Scientist: The target is a bacterial 4Fe-4S ferredoxin-type domain-containing protein: MNRLIFHPNLCVGCFACELACKGEHQLPSGIRWIQVERVERIAGEGKPQLSFQLRVCQHCESAPCVPACPVGAIFQKKGGFILLDGEKCNGCQECLNACPWRAIAFDSARQTASKCNLCVHQAKPRCVTYCPSGALTLALPFDSGLGLPSSEKKSEGNNAQ

The starting design is a 63-residue minibinder: SHFLLDIFMFVQKNYDKLSEEEVEKIFKDAKIVVGEENEDYPYVEHFMDYFLKLVRKLKEKNN

This is the structural model for those sequences.
């Protein structure tokens, strides 16, 4: 199953993933598919503790947004990706109400919904690429065929062909 | 947005050779280039805060 894995204890709160996603997909002003949320909690000593959470499509196995869409704009692709075709979208927002993660954005000016597509047209999600700490990873299969990160052009480590 | 991500990657690659003052200058200059009206402006502050913390922790660790 293709999905983003977030490790909160590794997140450094740089917000690079938001900007990387926005730039890759040329998202309109105010639209974000991935959002870093700062969470401030009071520890047992009365000191605030800062942590981070992500709000992003989880590409659910039984995605509620799919049956909620009356025009078939949302569908599961081979490999488990949940995709939204904005050209088919009629603007009803039923998918926003159905998503338990509130990960679907709505553009009021265009009257269309949109969401993370795992950068399906790229080798690797840009949010993962720009994460400096490894807090964001992809669960599977942008495998280069070696079971290791691809190094075809350069040897950043030992690479046997 | 590419401008600011390029700066992010440059500083990420080189922060072990930068002082706090140098990091501050890089991102203060980036604020001027980006401008307060740009929707990407808040990310300049986020990046500066991250790298200042990173450089400070590196100095603590090496002390």
């Amino acid at each position: 199953m293709n999905r983003l894995i977030f490790h909160p204890n590794l997140c450094v709160g740089c917000f690079a993933c938001e900007l990387a996603c926005k730039g890759e997909h040329q998202l309109p002003s105010g639209i974000r598919w991935i959002q870093v949320e700062r969470v401030e909690r009071i520890a047992g000593e009365g000191k605030p503790q800062l942590s981070f959470q992500l709000r992003v499509c989880q590409h659910c196995e039984s995605a509620p947004c799919v049956p909620a869409c009356p025009v078939g704009a949302i569908f599961q692709k081979k490999g488990g990706f949940i995709l939204l075709d904005g050209e088919k979208c009629n603007g009803c927002q039923e998918c926003l109400n159905a998503c338990p993660w509130r990960a679907i954005a709505f553009d009021s000016a265009r009257q269309t919904a949109s969401k993370c597509n795992l950068c399906v047209h790229q080798a690797k999600p840009r949010c993962v690429t720009y994460c400096p700490s490894g807090a964001l990873t992809l669960a599977l299969p942008f495998d280069s065929g070696l079971g290791l990160p691809s190094s075809e052009k350069k040897s950043e480590g030992n690479n046997a062909q | 947005s590419h401008f600011l991500l390029d700066i992010f990657m440059f500083v990420q690659k080189n922060y072990d050779k930068l002082s706090e003052e140098e990091v501050e200058k890089i991102f203060k200059d980036a604020k001027i280039v980006v401008g307060e009206e740009n929707e990407d402006y808040p990310y300049v502050e986020h990046f500066m805060d991250y790298f200042l913390k990173l450089v400070r922790k590196l100095k603590e660790k090496n002390n």

How does it sit?

Colleague: Every structure and binding change here is computed, reflecting how a predictive model rates each variant's interface, and none is measured. The binder's first helix lays L4, L5, F8 and M9 on a largely nonpolar target patch of C14, A16, L19, A20, Y130 and P132. Its third helix adds Y43, H46, F47 and Y50, reaching the target's V12, F15 and E18 too. Binder E39 and D40 form salt bridges with target K22.

Scientist: Take L5F+Y43A. L5, in the first helix, rests on target L19, A20 and Y130. Y43, in the third, lies against F15, E18 and L19 and hydrogen-bonds to E18. How would you rate the pair?

Colleague: Very harmful to predicted binding. The variant has no reliable placement on the target. Alanine gives up the ring and hydroxyl, and phenylalanine may crowd the leucine's site, but either could be responsible.

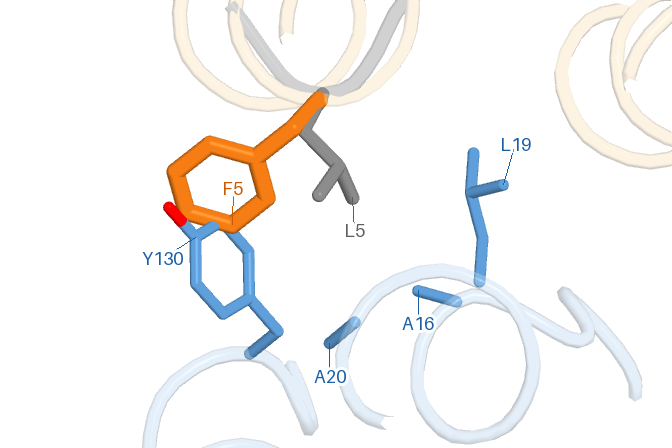
L5F on the earlier pose near target A16, L19, A20 and Y130, with the old side chain gray, the new one orange and target residues blue. In every panel, a dashed line is a polar contact in that particular model; only those that persist from model to model count as bonds in the text.

Scientist: L5V+F8V changes that leucine and its helix neighbor F8, which covers target C14, A16 and P132. Would binding suffer?

Colleague: Yes, it is predicted to suffer badly, with no convincing bound arrangement. Valine is still hydrophobic, but it probably lacks the reach, and its branching near the backbone is less suited to a helix.

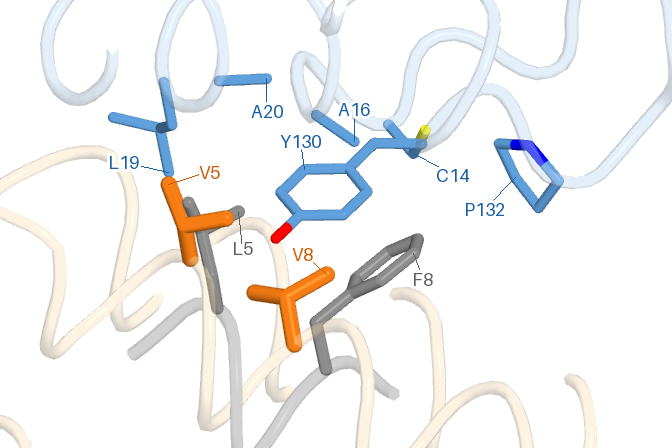
L5V+F8V with target C14, A16, L19, A20, Y130 and P132.

Scientist: Binder E39, in a loop, pairs with target K22 and hydrogen-bonds to S29, while Y50 lies on V12, C14 and P132. Does E39D+Y50L leave binding intact?

Colleague: No, modelled binding is severely impaired. Aspartate keeps both polar interactions. Leucine keeps V12 and C14 but loses P132, which binder Q12 now leans on. That casts suspicion on the missing ring, since aromatics pack well against proline, though the shorter acid may cost something too.

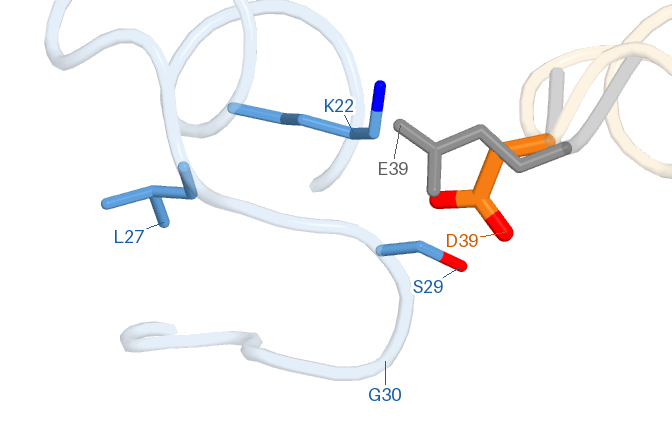
E39D with target K22, L27, S29 and G30.

Scientist: F8T+Q12S replaces the ring over target C14, A16 and P132, and a first-helix glutamine that only grazes P132. Is it an improvement over the working design?

Colleague: No, the prediction is a long step backward, and the binder's position becomes uncertain. Since Q12 makes so little contact, I suspect small, polar threonine leaves the nonpolar patch uncovered.

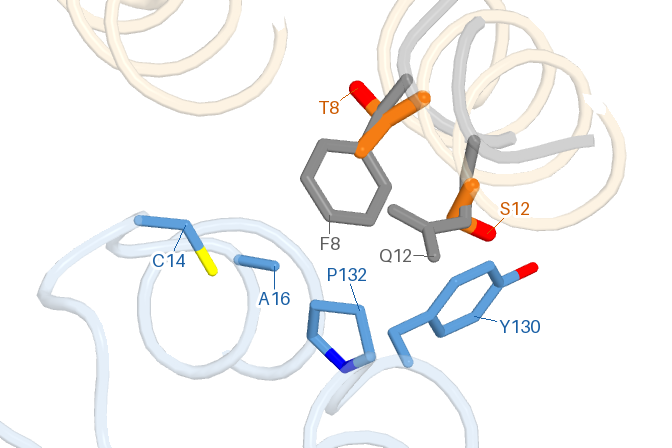
F8T+Q12S with target C14, A16, Y130 and P132.

Scientist: How about F8I+D40F? F8 covers that same patch, and D40, in the third helix, touches target L19 and pairs with K22.

Colleague: Strongly harmful, by the prediction, and no dependable complex emerges. Isoleucine cannot copy a flat ring, and phenylalanine cannot pair with lysine's charge. Both losses may matter.

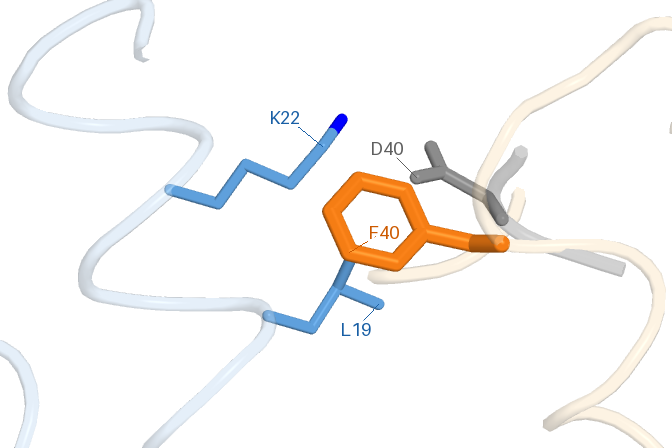
D40F on the earlier pose, beside target L19 and K22.

Scientist: E39Y+H46R changes the loop residue holding target K22 and S29, and a third-helix histidine resting on F15. Would that hurt binding?

Colleague: Yes, a steep fall is expected, and the model cannot place the binder with confidence. Removing an acid and adding an arginine may make it a poorer partner for positively charged K22.

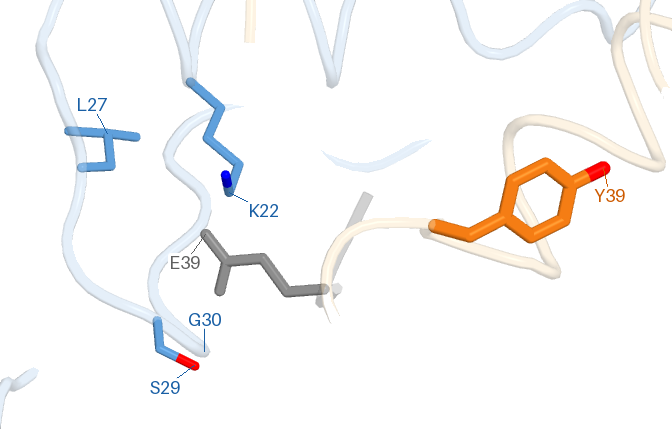
E39Y on the earlier pose, with target K22, L27, S29 and G30.

Scientist: L5 sits against target L19, A20 and Y130, and D40 against L19 and K22. Does binding survive L5H+D40N?

Colleague: No, predicted binding is far weaker, without a trustworthy docked structure. Histidine brings polar atoms into a greasy site, while asparagine keeps aspartate's size but drops its charge. Either is a plausible cause.

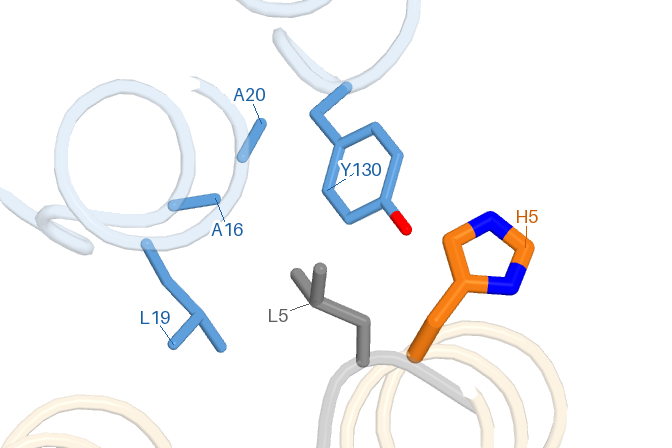
L5H with target A16, L19, A20 and Y130.

Scientist: D40V+H46D changes the aspartate by target L19 and K22, and the histidine on F15. Does it beat the working design?

Colleague: No, it is predicted to fall far behind. Valine still touches L19 and the new aspartate still touches F15, but position 40 loses its salt bridge. An acid is probably also a poor match for F15's nonpolar ring.

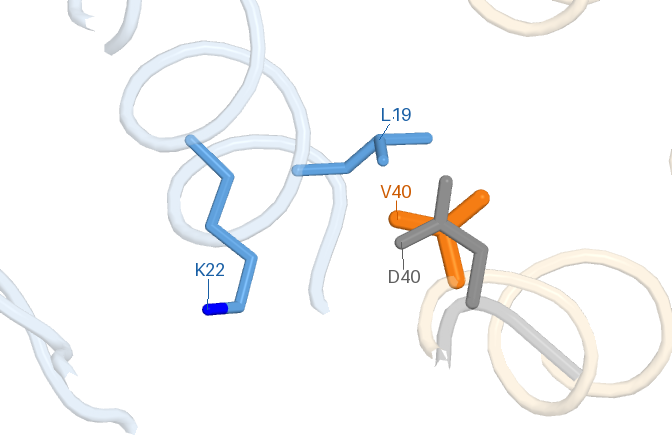
D40V with target L19 and K22.

Scientist: Rate L5N+F8M. The leucine meets target L19, A20 and Y130, and the phenylalanine meets C14, A16 and P132.

Colleague: Severely harmful in the model, which finds no credible fit. Asparagine is short and polar for a leucine's site, and flexible methionine may be a weak substitute for a rigid ring.

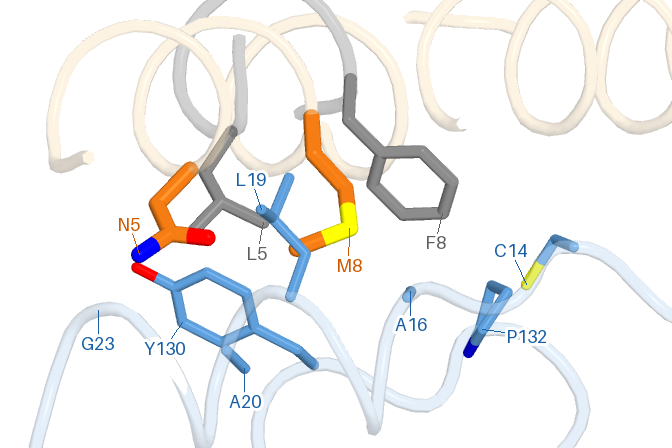
L5N+F8M with target C14, A16, L19, A20, Y130 and P132.

Scientist: With E39M+Y50W, we replace the glutamate on target K22 and S29, and the tyrosine on V12, C14 and P132. Would binding suffer?

Colleague: Yes, heavily, according to the prediction, and how the binder would sit is unclear. Methionine offers neither the charge nor comparable hydrogen bonding. Tryptophan might be too bulky, but this pair cannot establish that.

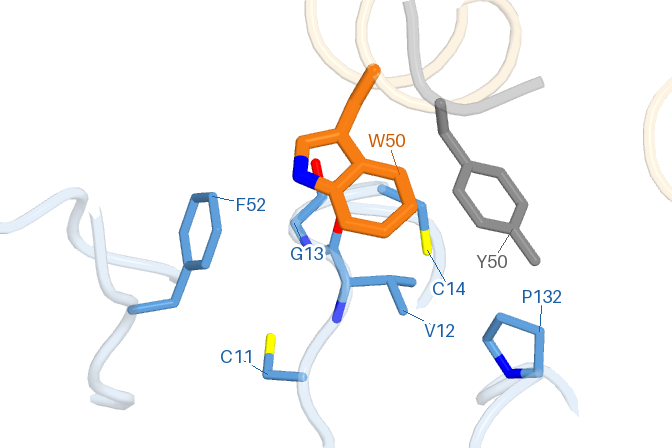
Y50W on the earlier pose, with target V12, G13, C14 and P132.

Scientist: M9, in the first helix, touches target Y130, and E39 engages K22 and S29. Does M9E+E39F preserve binding?

Colleague: No, computed binding drops sharply. The new glutamate stays against Y130 and adds a hydrogen bond to it. Phenylalanine touches only S29, with both the salt bridge and hydrogen bond gone. Those losses may outweigh the new bond.

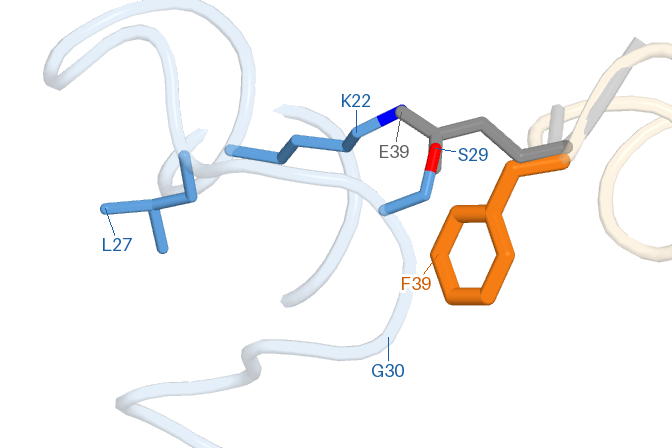
E39F with target K22, L27, S29 and G30.

Scientist: Binder D29, in the second helix, has no consistent target contact, and H46 rests on target F15. Is D29R+H46Y an improvement?

Colleague: Yes, a predicted improvement, and it becomes the working design. Y46 still lies on F15, where a larger aromatic ring may pack better. Binder R29 makes no consistent contact either, so the contacts don't explain any part it plays, and neither change gets sole credit.

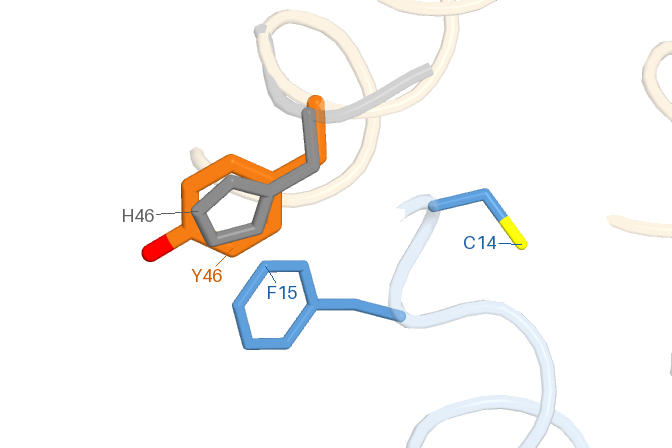
H46Y with target C14 and F15.

Scientist: On that design, how do you rate F47M+Y50M? In the third helix, F47 covers target C14, A16 and L19, and Y50 covers V12, C14 and P132.

Colleague: Very harmful, the model predicts. M47 loses L19 and M50 loses P132, though each keeps its other partners. Binder S1 also slips off L19, and Y43 stops packing against E18. Slim chains apparently cover less than rings do, and the P132 loss echoes leucine at 50.

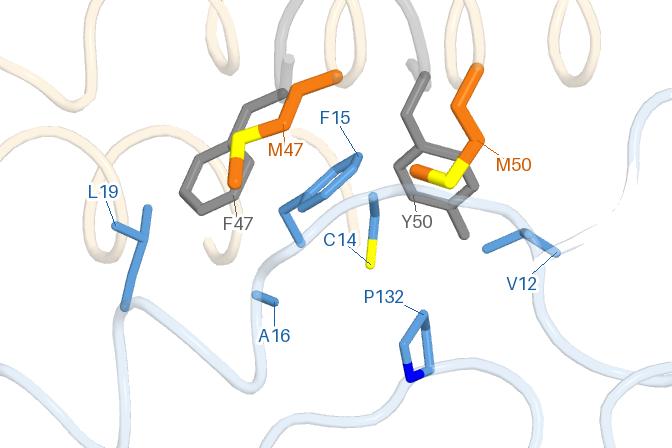
F47M+Y50M with target V12, C14, F15, A16, L19 and P132.

Scientist: In the working design, E39 holds target K22 and S29 and also hydrogen-bonds to the G30 backbone. D40 meets L19 and K22. Would E39H+D40S weaken binding?

Colleague: Yes, predicted binding weakens greatly, and no well-defined complex remains. Both acids facing K22 are gone, which probably removes an anchor.

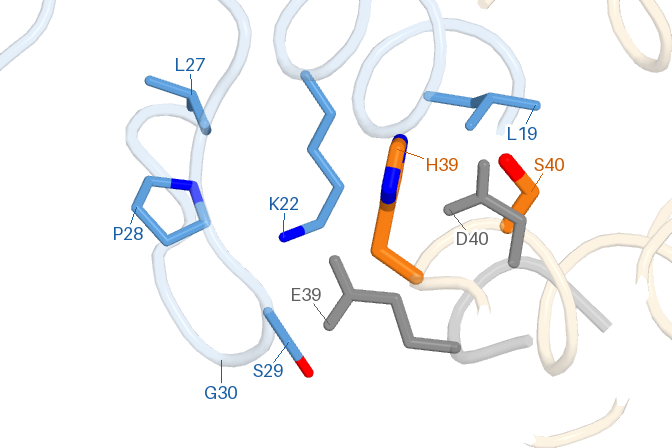
E39H+D40S with target L19, K22, S29 and G30.

Scientist: F8Y+E39Q adds a hydroxyl to the ring on target C14, A16 and P132, and neutralizes the acid on K22, S29 and G30. Is binding left intact?

Colleague: No, it is predicted to be badly impaired. Y8 keeps C14 and A16 but trades P132 for Y130, hydrogen-bonding to its backbone. Q39 hydrogen-bonds to K22 and the backbones of L27 and S29, but has no salt bridge or G30 bond. Binder Y43 gains K22, while S1 loses L19. The new hydrogen bonds seemingly cannot repay the lost charge pairing and proline contact.

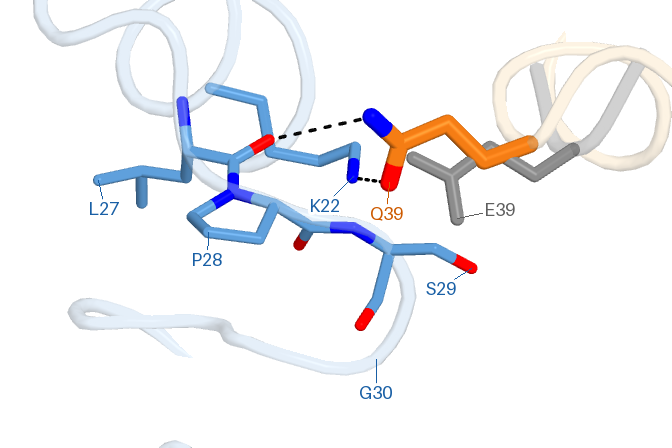
E39Q with target K22, L27, S29 and G30.

Scientist: K53R+K61A changes two third-helix lysines, neither in steady contact with the target. Does it improve on the working design?

Colleague: Yes, predicted binding improves, and both changes are kept. R53 hydrogen-bonds to the backbone of target V12, which arginine's long, donor-rich side chain is suited to reach. A61 has no steady contact. The new bond is the likelier explanation, though the changes are never separated.

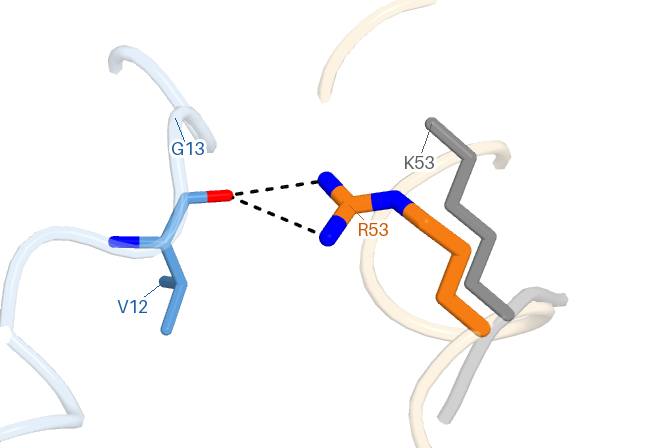
K53R with target V12 and G13.

Scientist: Which design is best overall?

Colleague: The one carrying D29R+H46Y+K53R+K61A: SHFLLDIFMFVQKNYDKLSEEEVEKIFKRAKIVVGEENEDYPYVEYFMDYFLRLVRKLKEANN

Its interface is modelled with confidence, and its predicted binding is far better than the starting design's.

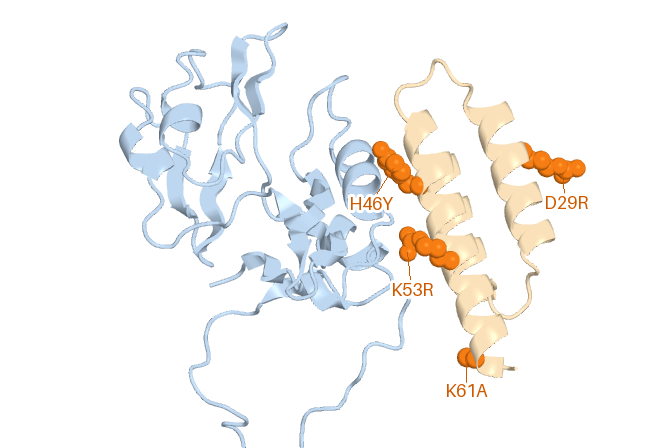
The whole final complex, with the target pale blue, the binder pale orange and side chains that differ from the start as orange spheres.

Scientist: So what does this target want from a binder?

Colleague: The predictions favor close nonpolar coverage of target C14, A16, L19 and P132, with leucines at binder 4 and 5, phenylalanines at 8 and 47, and tyrosine at 50. M9 covers target Y130, and Y43 combines packing with a hydrogen bond to E18. They also favor keeping E39 and D40 opposite target K22. At the edges, the gains come with tyrosine at 46 against F15 and arginine at 53 reaching the V12 backbone.

They argue against shrinking the rings, putting polar residues at 5 or 8, or trading the K22 salt bridges for neutral hydrogen bonds. Even similar-looking replacements appear in variants that fare poorly, but every change comes paired, so each single-position preference remains an inference.